The target is Immunity protein 22, from Bacillota.

Target sequence: MEKEGIVSLWVGSIKSDNELMKYVTLIYDQEGECLPSQFIKDFNIDMDEFDEYFIERVFHEKELLHLDELIAGCSYEDIVIPNYITTFGNGLNKGTNCAILLYNFEYNSINTNEISNNNYSFKYIGSVKYNNQ

Starting minibinder: MEELIKKYFELAEGSPEDYEYLAIVLILYIKEGPEEEKKQYKKILKEVKKKLEELGKTPDPILAINFFEKNKKDPESLKKFVEKRIKEKEKQ

Modelled complex:
């Protein structure tokens, strides 16, 4: 659901930054209609409840064990990183090398909290404030 | 409005920031604007995204958030932003 001042975070594993870009990038068909990305489909996100200019991706060439290292350099990191660490902890599952952040959106994970297959995996961590008055 | 967008797109050459502003404006016009204009705005948006990709740029949430702190989402406010940017670019 669209919610100003909130950021939602997914962490996971994927083969490359190019594959991560393809995963989160909205698709435009031949008629110019905007279609959901695979990320939007996997997590059943409503196309009307987020804006694509608020999607941020972070990719690392190797796995990282700590969330603060994984999302270092994200928008509003001085607020976002401490808020995630304090609320959810700093540990990551083995193999984690990337993150997806969606700003001004609060994910409601009633149906889907984690997706995993042979090509990638992603887990919803939670939502925090990025401190925007 | 289509003609203002085309003019701004031409003036934005080599400016990743202006391409990002154009993308935001076009996305909002596609969501909120008259149905008869949406097809052309979608075409221009594809070209803007292609230019951003060529420059190695992806959407910047900070830029988008700062944009909305200064501009309203309604079509008239967006039009005034585009007109102002065109005038600023023409003075350079």
């Amino acid at each position: 659901m669209e919610k100003e001042g909130i950021v939602s975070l997914w962490v996971g594993s994927i083969k490359s930054d190019n594959e991560l870009m393809k995963y989160v990038t909205l698709i435009y068909d031949q008629e110019g209609e905007c279609l959901p990305s695979q990320f939007i489909k996997d997590f059943n996100i409503d196309m009307d409840e987020f804006d694509e200019y608020f999607i941020e991706r972070v990719f690392h060439e190797k796995e990282l064990l700590h969330l603060d290292e994984l999302i270092a350099g994200c928008s509003y990191e001085d607020i976002v990183i401490p808020n995630y660490i304090t609320t959810f902890g700093n540990g990551l599952n083995k193999g984690t090398n990337c993150a997806i952040l969606l700003y001004n959106f609060e994910y409601n994970s009633i149906n889907t909290n984690e997706i995993s297959n042979n090509n990638y995996s992603f887990k919803y961590i939670g939502s925090v404030k990025y401190n925007n008055q | 409005m289509e003609e203002l967008i085309k003019k701004y797109f031409e003036l934005a050459e080599g400016s990743p920031e202006d391409y990002e502003y154009l993308a935001i404006v076009l996305i909002l016009y596609i969501k909120e604007g008259p149905e008869e204009e949406k097809k052309q705005y979608k075409k221009i948006l594809k070209e803007v995204k292609k230019k951003l990709e060529e420059l190695g740029k992806t959407p910047d949430p900070i830029l988008a958030i700062n944009f909305f702190e200064k501009n309203k989402k309604d079509p008239e406010s967006l039009k005034k932003f585009v007109e102002k940017r065109i005038k600023e670019k023409e003075k350079q």

All structures and binding outcomes here are computer predictions, with nothing measured.

## Trial 1: I24Y and D60L

The binder's Ile24, in helix 2, packs against target Tyr53, while its loop residue Asp60 grazes target Tyr53 and Ser75. Replacing both decreases predicted affinity. No reliable pose emerges, so either the bulkier ring or the lost charge could be responsible.

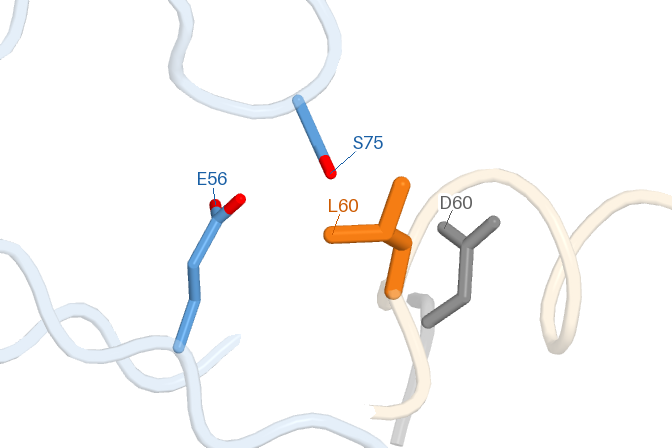
D60L near target Glu56 and Ser75, with the old side chain gray, the new one orange and target residues blue. Here and below, any dashes link polar atoms that lie close in one sampled model; the text goes by what most predictions agree on, which may be fewer bonds.

## Trial 2: I65Y

In binder helix 4, Ile65 nestles among target Phe54, Tyr76 and Tyr130. Tyrosine here is expected to reduce affinity sharply. The complex cannot be modelled with confidence; this aromatic cluster probably lacks room for another ring.

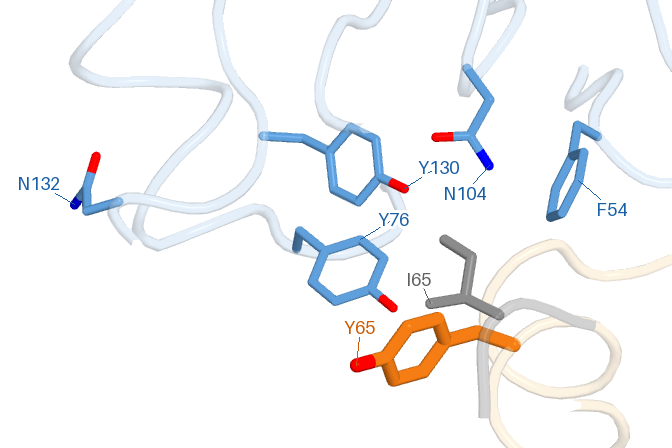
I65Y with target Phe54, Tyr76, Asn104, Tyr130 and Asn132.

## Trial 3: K49R

Lys49, in binder helix 3, lies against target Tyr28, hydrogen-bonds to it and forms a salt bridge with target Glu52. With arginine, predicted affinity increases, and this design becomes the baseline. Arg49 keeps the packing and salt bridge but hydrogen-bonds to the target's Leu26 backbone instead. Its broad guanidinium group, rich in hydrogen-bond donors, likely serves acid and backbone together.

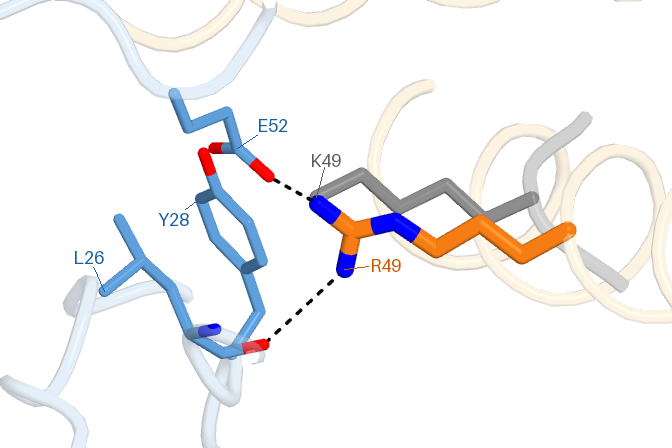
K49R with target Leu26, Tyr28 and Glu52.

## Trial 4: A64V and K73E

Both changes fall in binder helix 4, where Ala64 touches target Tyr53 and Phe54, and Lys73 currently pairs with target Asp51. The variant is expected to be a much weaker binder, and its pose is uncertain. Valine may crowd the rings, or glutamate may repel the aspartate; the trial cannot separate the two.

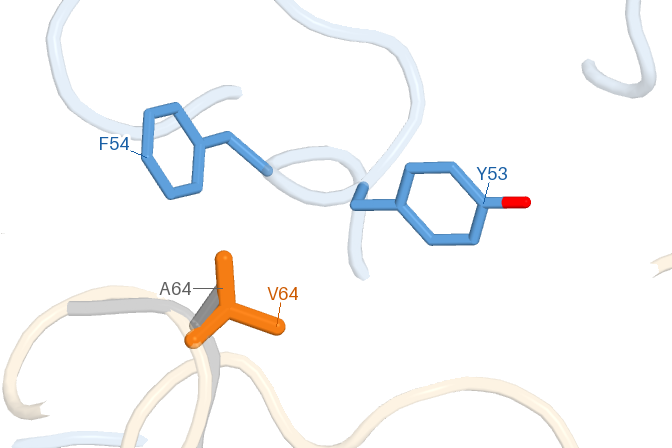
A64V with target Tyr53 and Phe54.

## Trial 5: K73R

This change keeps the positive charge that binder Lys73 offers target Asp51. Predicted affinity decreases. Arg73 retains the salt bridge and adds a hydrogen bond to target Tyr53, so the contacts do not explain the decline.

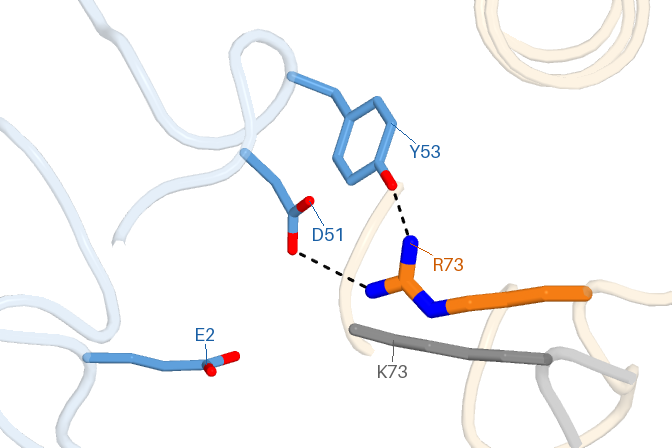
K73R with target Glu2, Asp51 and Tyr53.

## Trial 6: I24V

Valine trims one carbon from binder Ile24, which rests on target Tyr53. Predicted affinity decreases steeply, leaving no trustworthy pose. Together with trial 1, this suggests that isoleucine's particular shape matters, whether against the target or within the binder's fold.

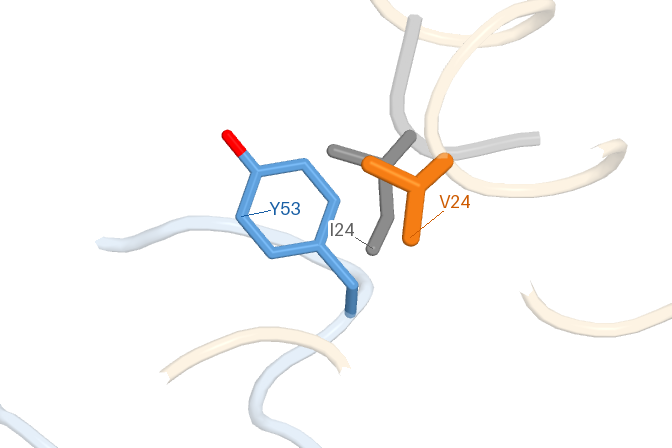
I24V with target Tyr53.

## Trial 7: L45H and P59V

Binder Leu45, in helix 3, contacts target Tyr28, and Pro59, in a loop, now only brushes target Ile55 and Arg57. Together the changes are expected to enhance affinity greatly, and both join Arg49 in the baseline.

His45 packs against target Tyr28 and Tyr53 and hydrogen-bonds to the latter, which Val59 also touches. The pose shifts: binder Ala23 takes over from Ile24 against Tyr53, and binder Lys31 gains a salt bridge to target Glu2. Enclosing Tyr53 with both polar and nonpolar partners plausibly drives the gain, though neither change can be credited alone.

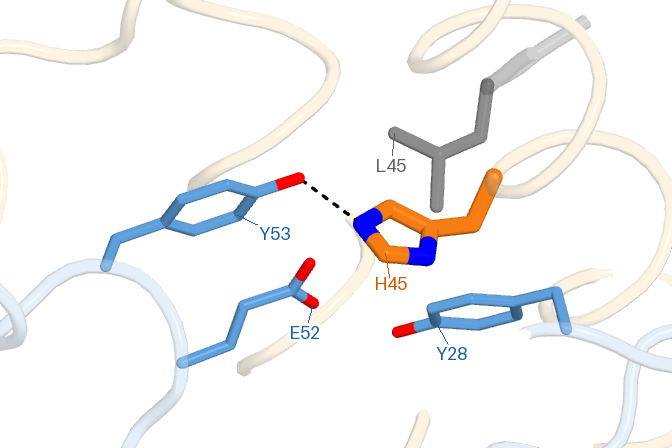
L45H with target Tyr28, Glu52 and Tyr53.

## Trial 8: I27R

Ile27, in binder helix 2, also lies against target Tyr53. Arginine here is expected to make a far weaker binder. It still touches Tyr53 and pairs with target Glu52, but binder Lys31 loses its bridge to target Asp51, and binder Arg49 its hold on the target's Leu26 backbone. The long, charged side chain seems to disturb its neighbors.

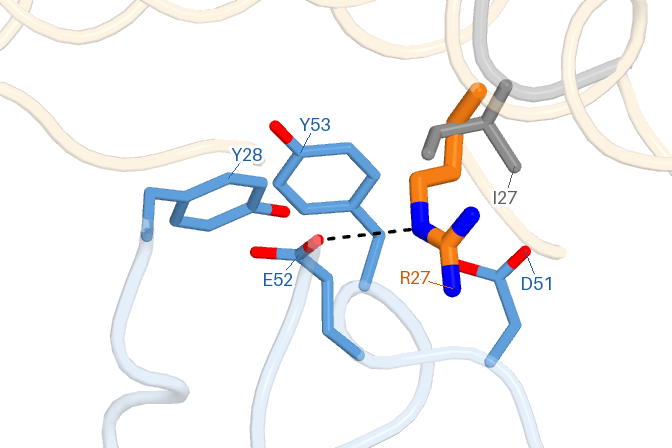
I27R with target Tyr28, Asp51, Glu52 and Tyr53.

## Trial 9: K46L and I62K

Binder Lys46, in helix 3, leans on target Tyr28 and hydrogen-bonds to the Asp29 backbone; binder Ile62, in helix 4, covers target Ser75 and Tyr76. Predicted affinity is essentially unchanged, and the baseline stays. Leu46 meets target Gln30 and Gly32, while Lys62 pairs with target Glu56 and hydrogen-bonds to the Gly73 backbone. These gains may simply offset the contacts given up, including some of binder Arg49's.

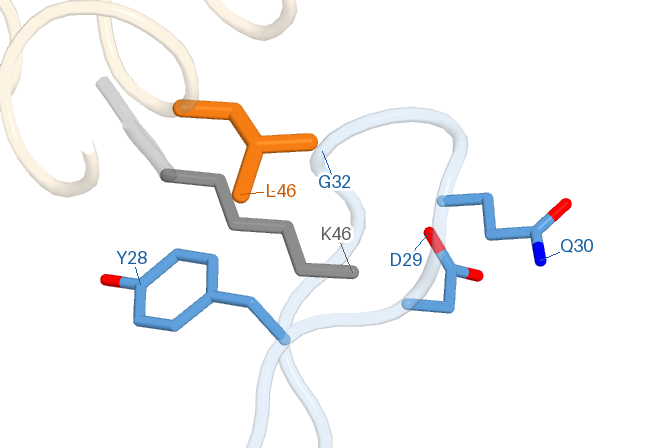
K46L with target Tyr28, Asp29, Gln30 and Gly32.

## Trial 10: I27R and K46L

These changes replace binder Ile27, against target Tyr53, and binder Lys46, against target Tyr28 and Asp29. A large decrease in predicted affinity follows. Arg27 touches Tyr53 without forming a salt bridge, and Leu46 contacts target Tyr28, Gln30 and Gly32. Binder Lys31 and Arg49 lose the same contacts as in trial 8, implicating Arg27.

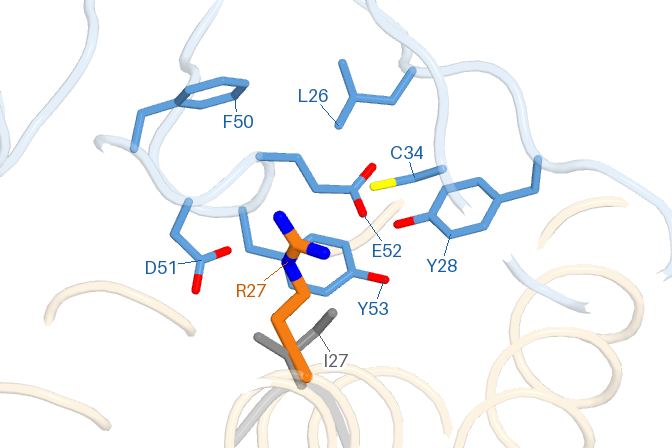
I27R with target Leu26, Tyr28, Cys34, Phe50, Asp51, Glu52 and Tyr53.

## Trial 11: I27R and F68Q

Binder Ile27 contacts target Tyr53, and Phe68, in binder helix 4, spans target Asp51 and Phe54. Changing both is expected to reduce affinity substantially. Arg27 stays on Tyr53, while Gln68 hydrogen-bonds to Asp51 and still touches Phe54. The losses at binder Lys31 and Arg49 recur, and since I27R alone does heavy damage, glutamine's effect is unclear.

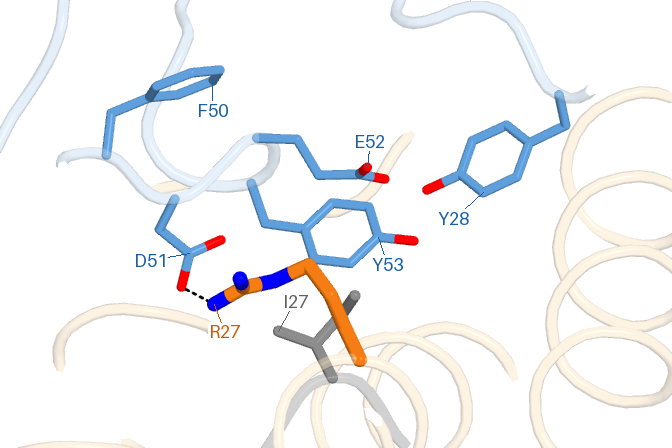
I27R with target Tyr28, Phe50, Asp51, Glu52 and Tyr53.

## Trial 12: N66K

Asn66, in binder helix 4, makes only glancing contact with target Tyr76. The lysine variant is expected to be a weaker binder. Lys66 finds no lasting partner, while binder Arg49 and Pro61 lose packing against target Glu52 and Tyr103, respectively. Any effect is probably indirect.

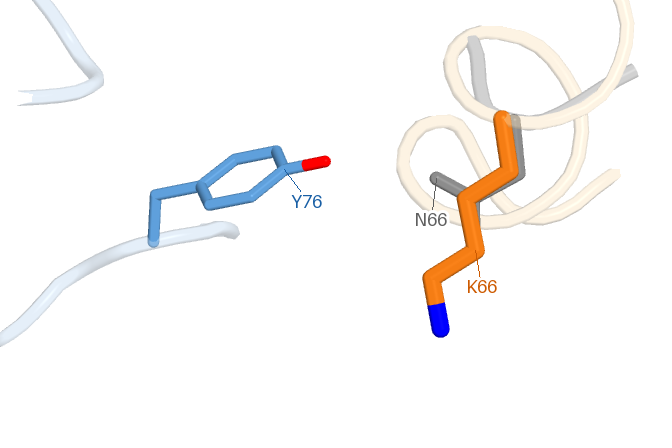
N66K with target Tyr76.

## Trial 13: K73R

In the present baseline, binder Lys73 has no consistent target contact. Predicted affinity decreases markedly with arginine. Arg73 bridges to target Glu2 and Asp51, but binder Lys31 loses Glu2, and binder Lys46 lets go of target Tyr28 and Asp29. Reaching those acids may pull the binder out of a better arrangement.

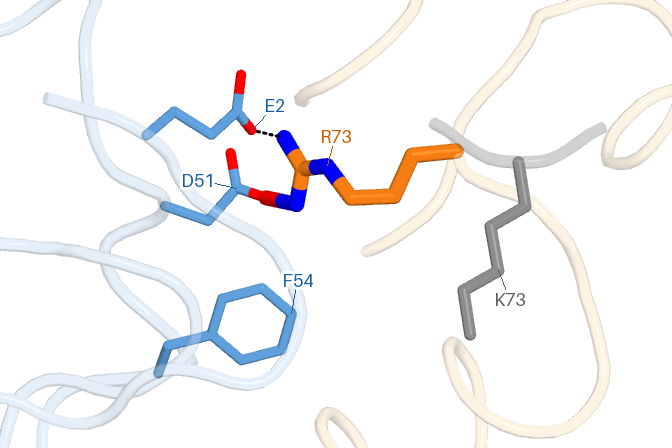
K73R with target Glu2, Asp51 and Phe54, the old binder laid onto the new pose.

## Trial 14: I27R and K73R

Arginines replace binder Ile27, which touches target Tyr53, and binder Lys73, which has no regular partner. The combination is expected to reduce affinity severely. Arg27 contacts target Asp51 and Tyr53 and pairs with Glu52; Arg73 pairs with target Glu2 and touches Phe54. Binder Lys31 loses target Asp51, and binder Lys46 loses target Tyr28 and Asp29, so the new bridges apparently come at the expense of existing contacts.

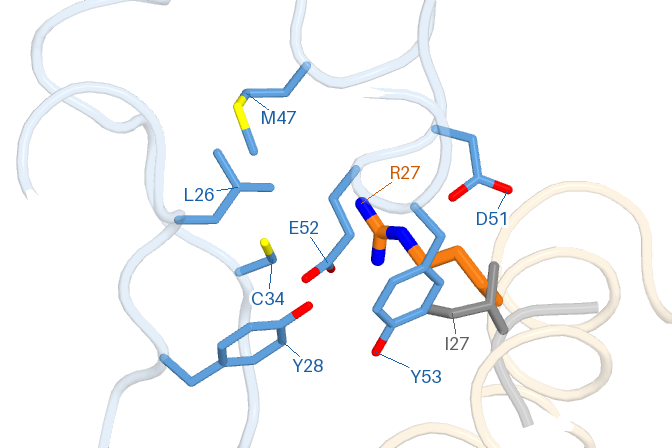
I27R with target Leu26, Tyr28, Cys34, Met47, Asp51, Glu52 and Tyr53.

## Trial 15: N71H and K73R

Neither Asn71 nor Lys73, in binder helix 4, steadily engages the target. Predicted affinity holds about level, and the baseline stands. Both new side chains also stay clear. This fits Arg73 being costly only when it engages the target, though the contacts do not show why His71 would prevent that.

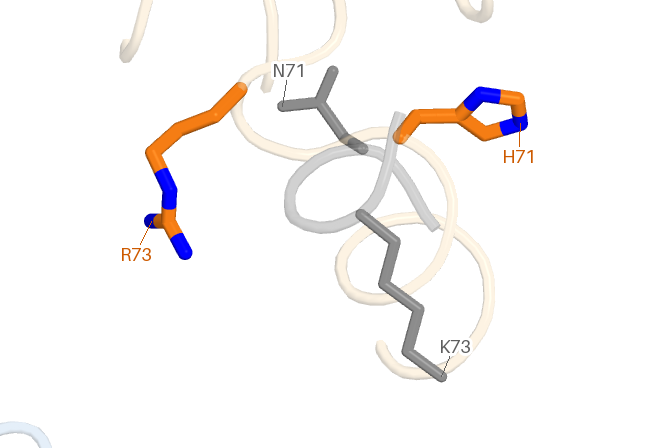
N71H and K73R, with no target residue close enough to draw.

## Trial 16: I62K and N66K

Binder Ile62 sits against target Ser75 and Tyr76, and binder Asn66 skims that same tyrosine. The double lysine variant is expected to bind about as well as the baseline and is not carried forward. Lys62 again reaches target Glu56 and the Gly73 backbone, while Lys66 remains marginal. Lys62 may offset the cost of N66K, though it is never tested alone.

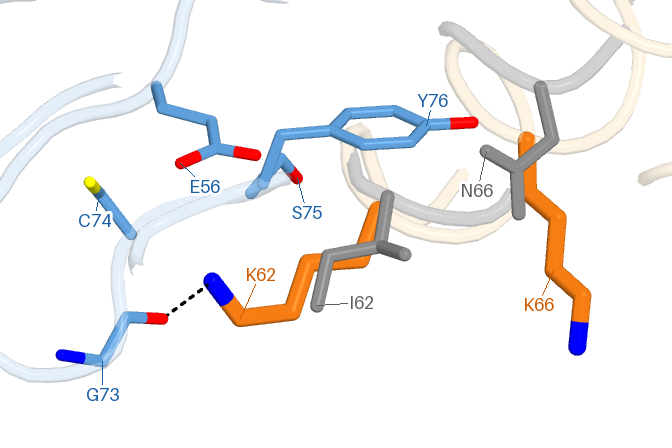
I62K and N66K with target Glu56, Gly73, Cys74, Ser75 and Tyr76, the old binder laid onto the new pose.

## What the target wants

The best design comes from trial 7 and carries L45H, K49R and P59V. It has a confidently modelled interface and is expected to be a much stronger binder than the starting design.

Final sequence: MEELIKKYFELAEGSPEDYEYLAIVLILYIKEGPEEEKKQYKKIHKEVRKKLEELGKTVDPILAINFFEKNKKDPESLKKFVEKRIKEKEKQ

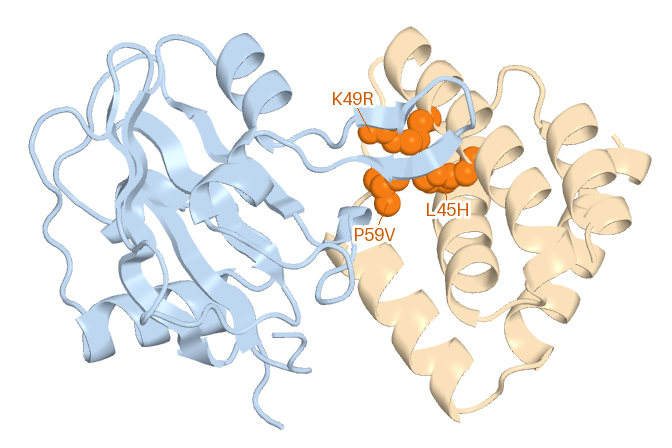
The final complex, target pale blue and binder pale orange, with side chains that differ from the start as orange spheres.

The predictions favor surrounding target Tyr53 with compact nonpolar side chains at binder positions 23, 27 and 59, plus a hydrogen-bonding histidine at 45 that also touches target Tyr28. Binder Ala64, Ile65 and Phe68 cover target Phe54, with Ile65 extending to target Tyr76, Tyr103 and Tyr130. Binder position 62 appears to accept either isoleucine or lysine.

Around this core, the models favor positive charge at particular sites: binder Arg49 for target Glu52 and the Leu26 backbone, supported by binder Lys31 against target Glu2 and Asp51, Lys42 against Glu33, and Lys72 against Glu4.

They argue against tyrosine at binder position 65, arginine at 27, valine at 24 (tested before the pose shifted) and, taken singly, lysine at 66 or arginine at 73. Acidic as this surface is, an extra salt bridge can accompany lower predicted affinity when established contacts are lost.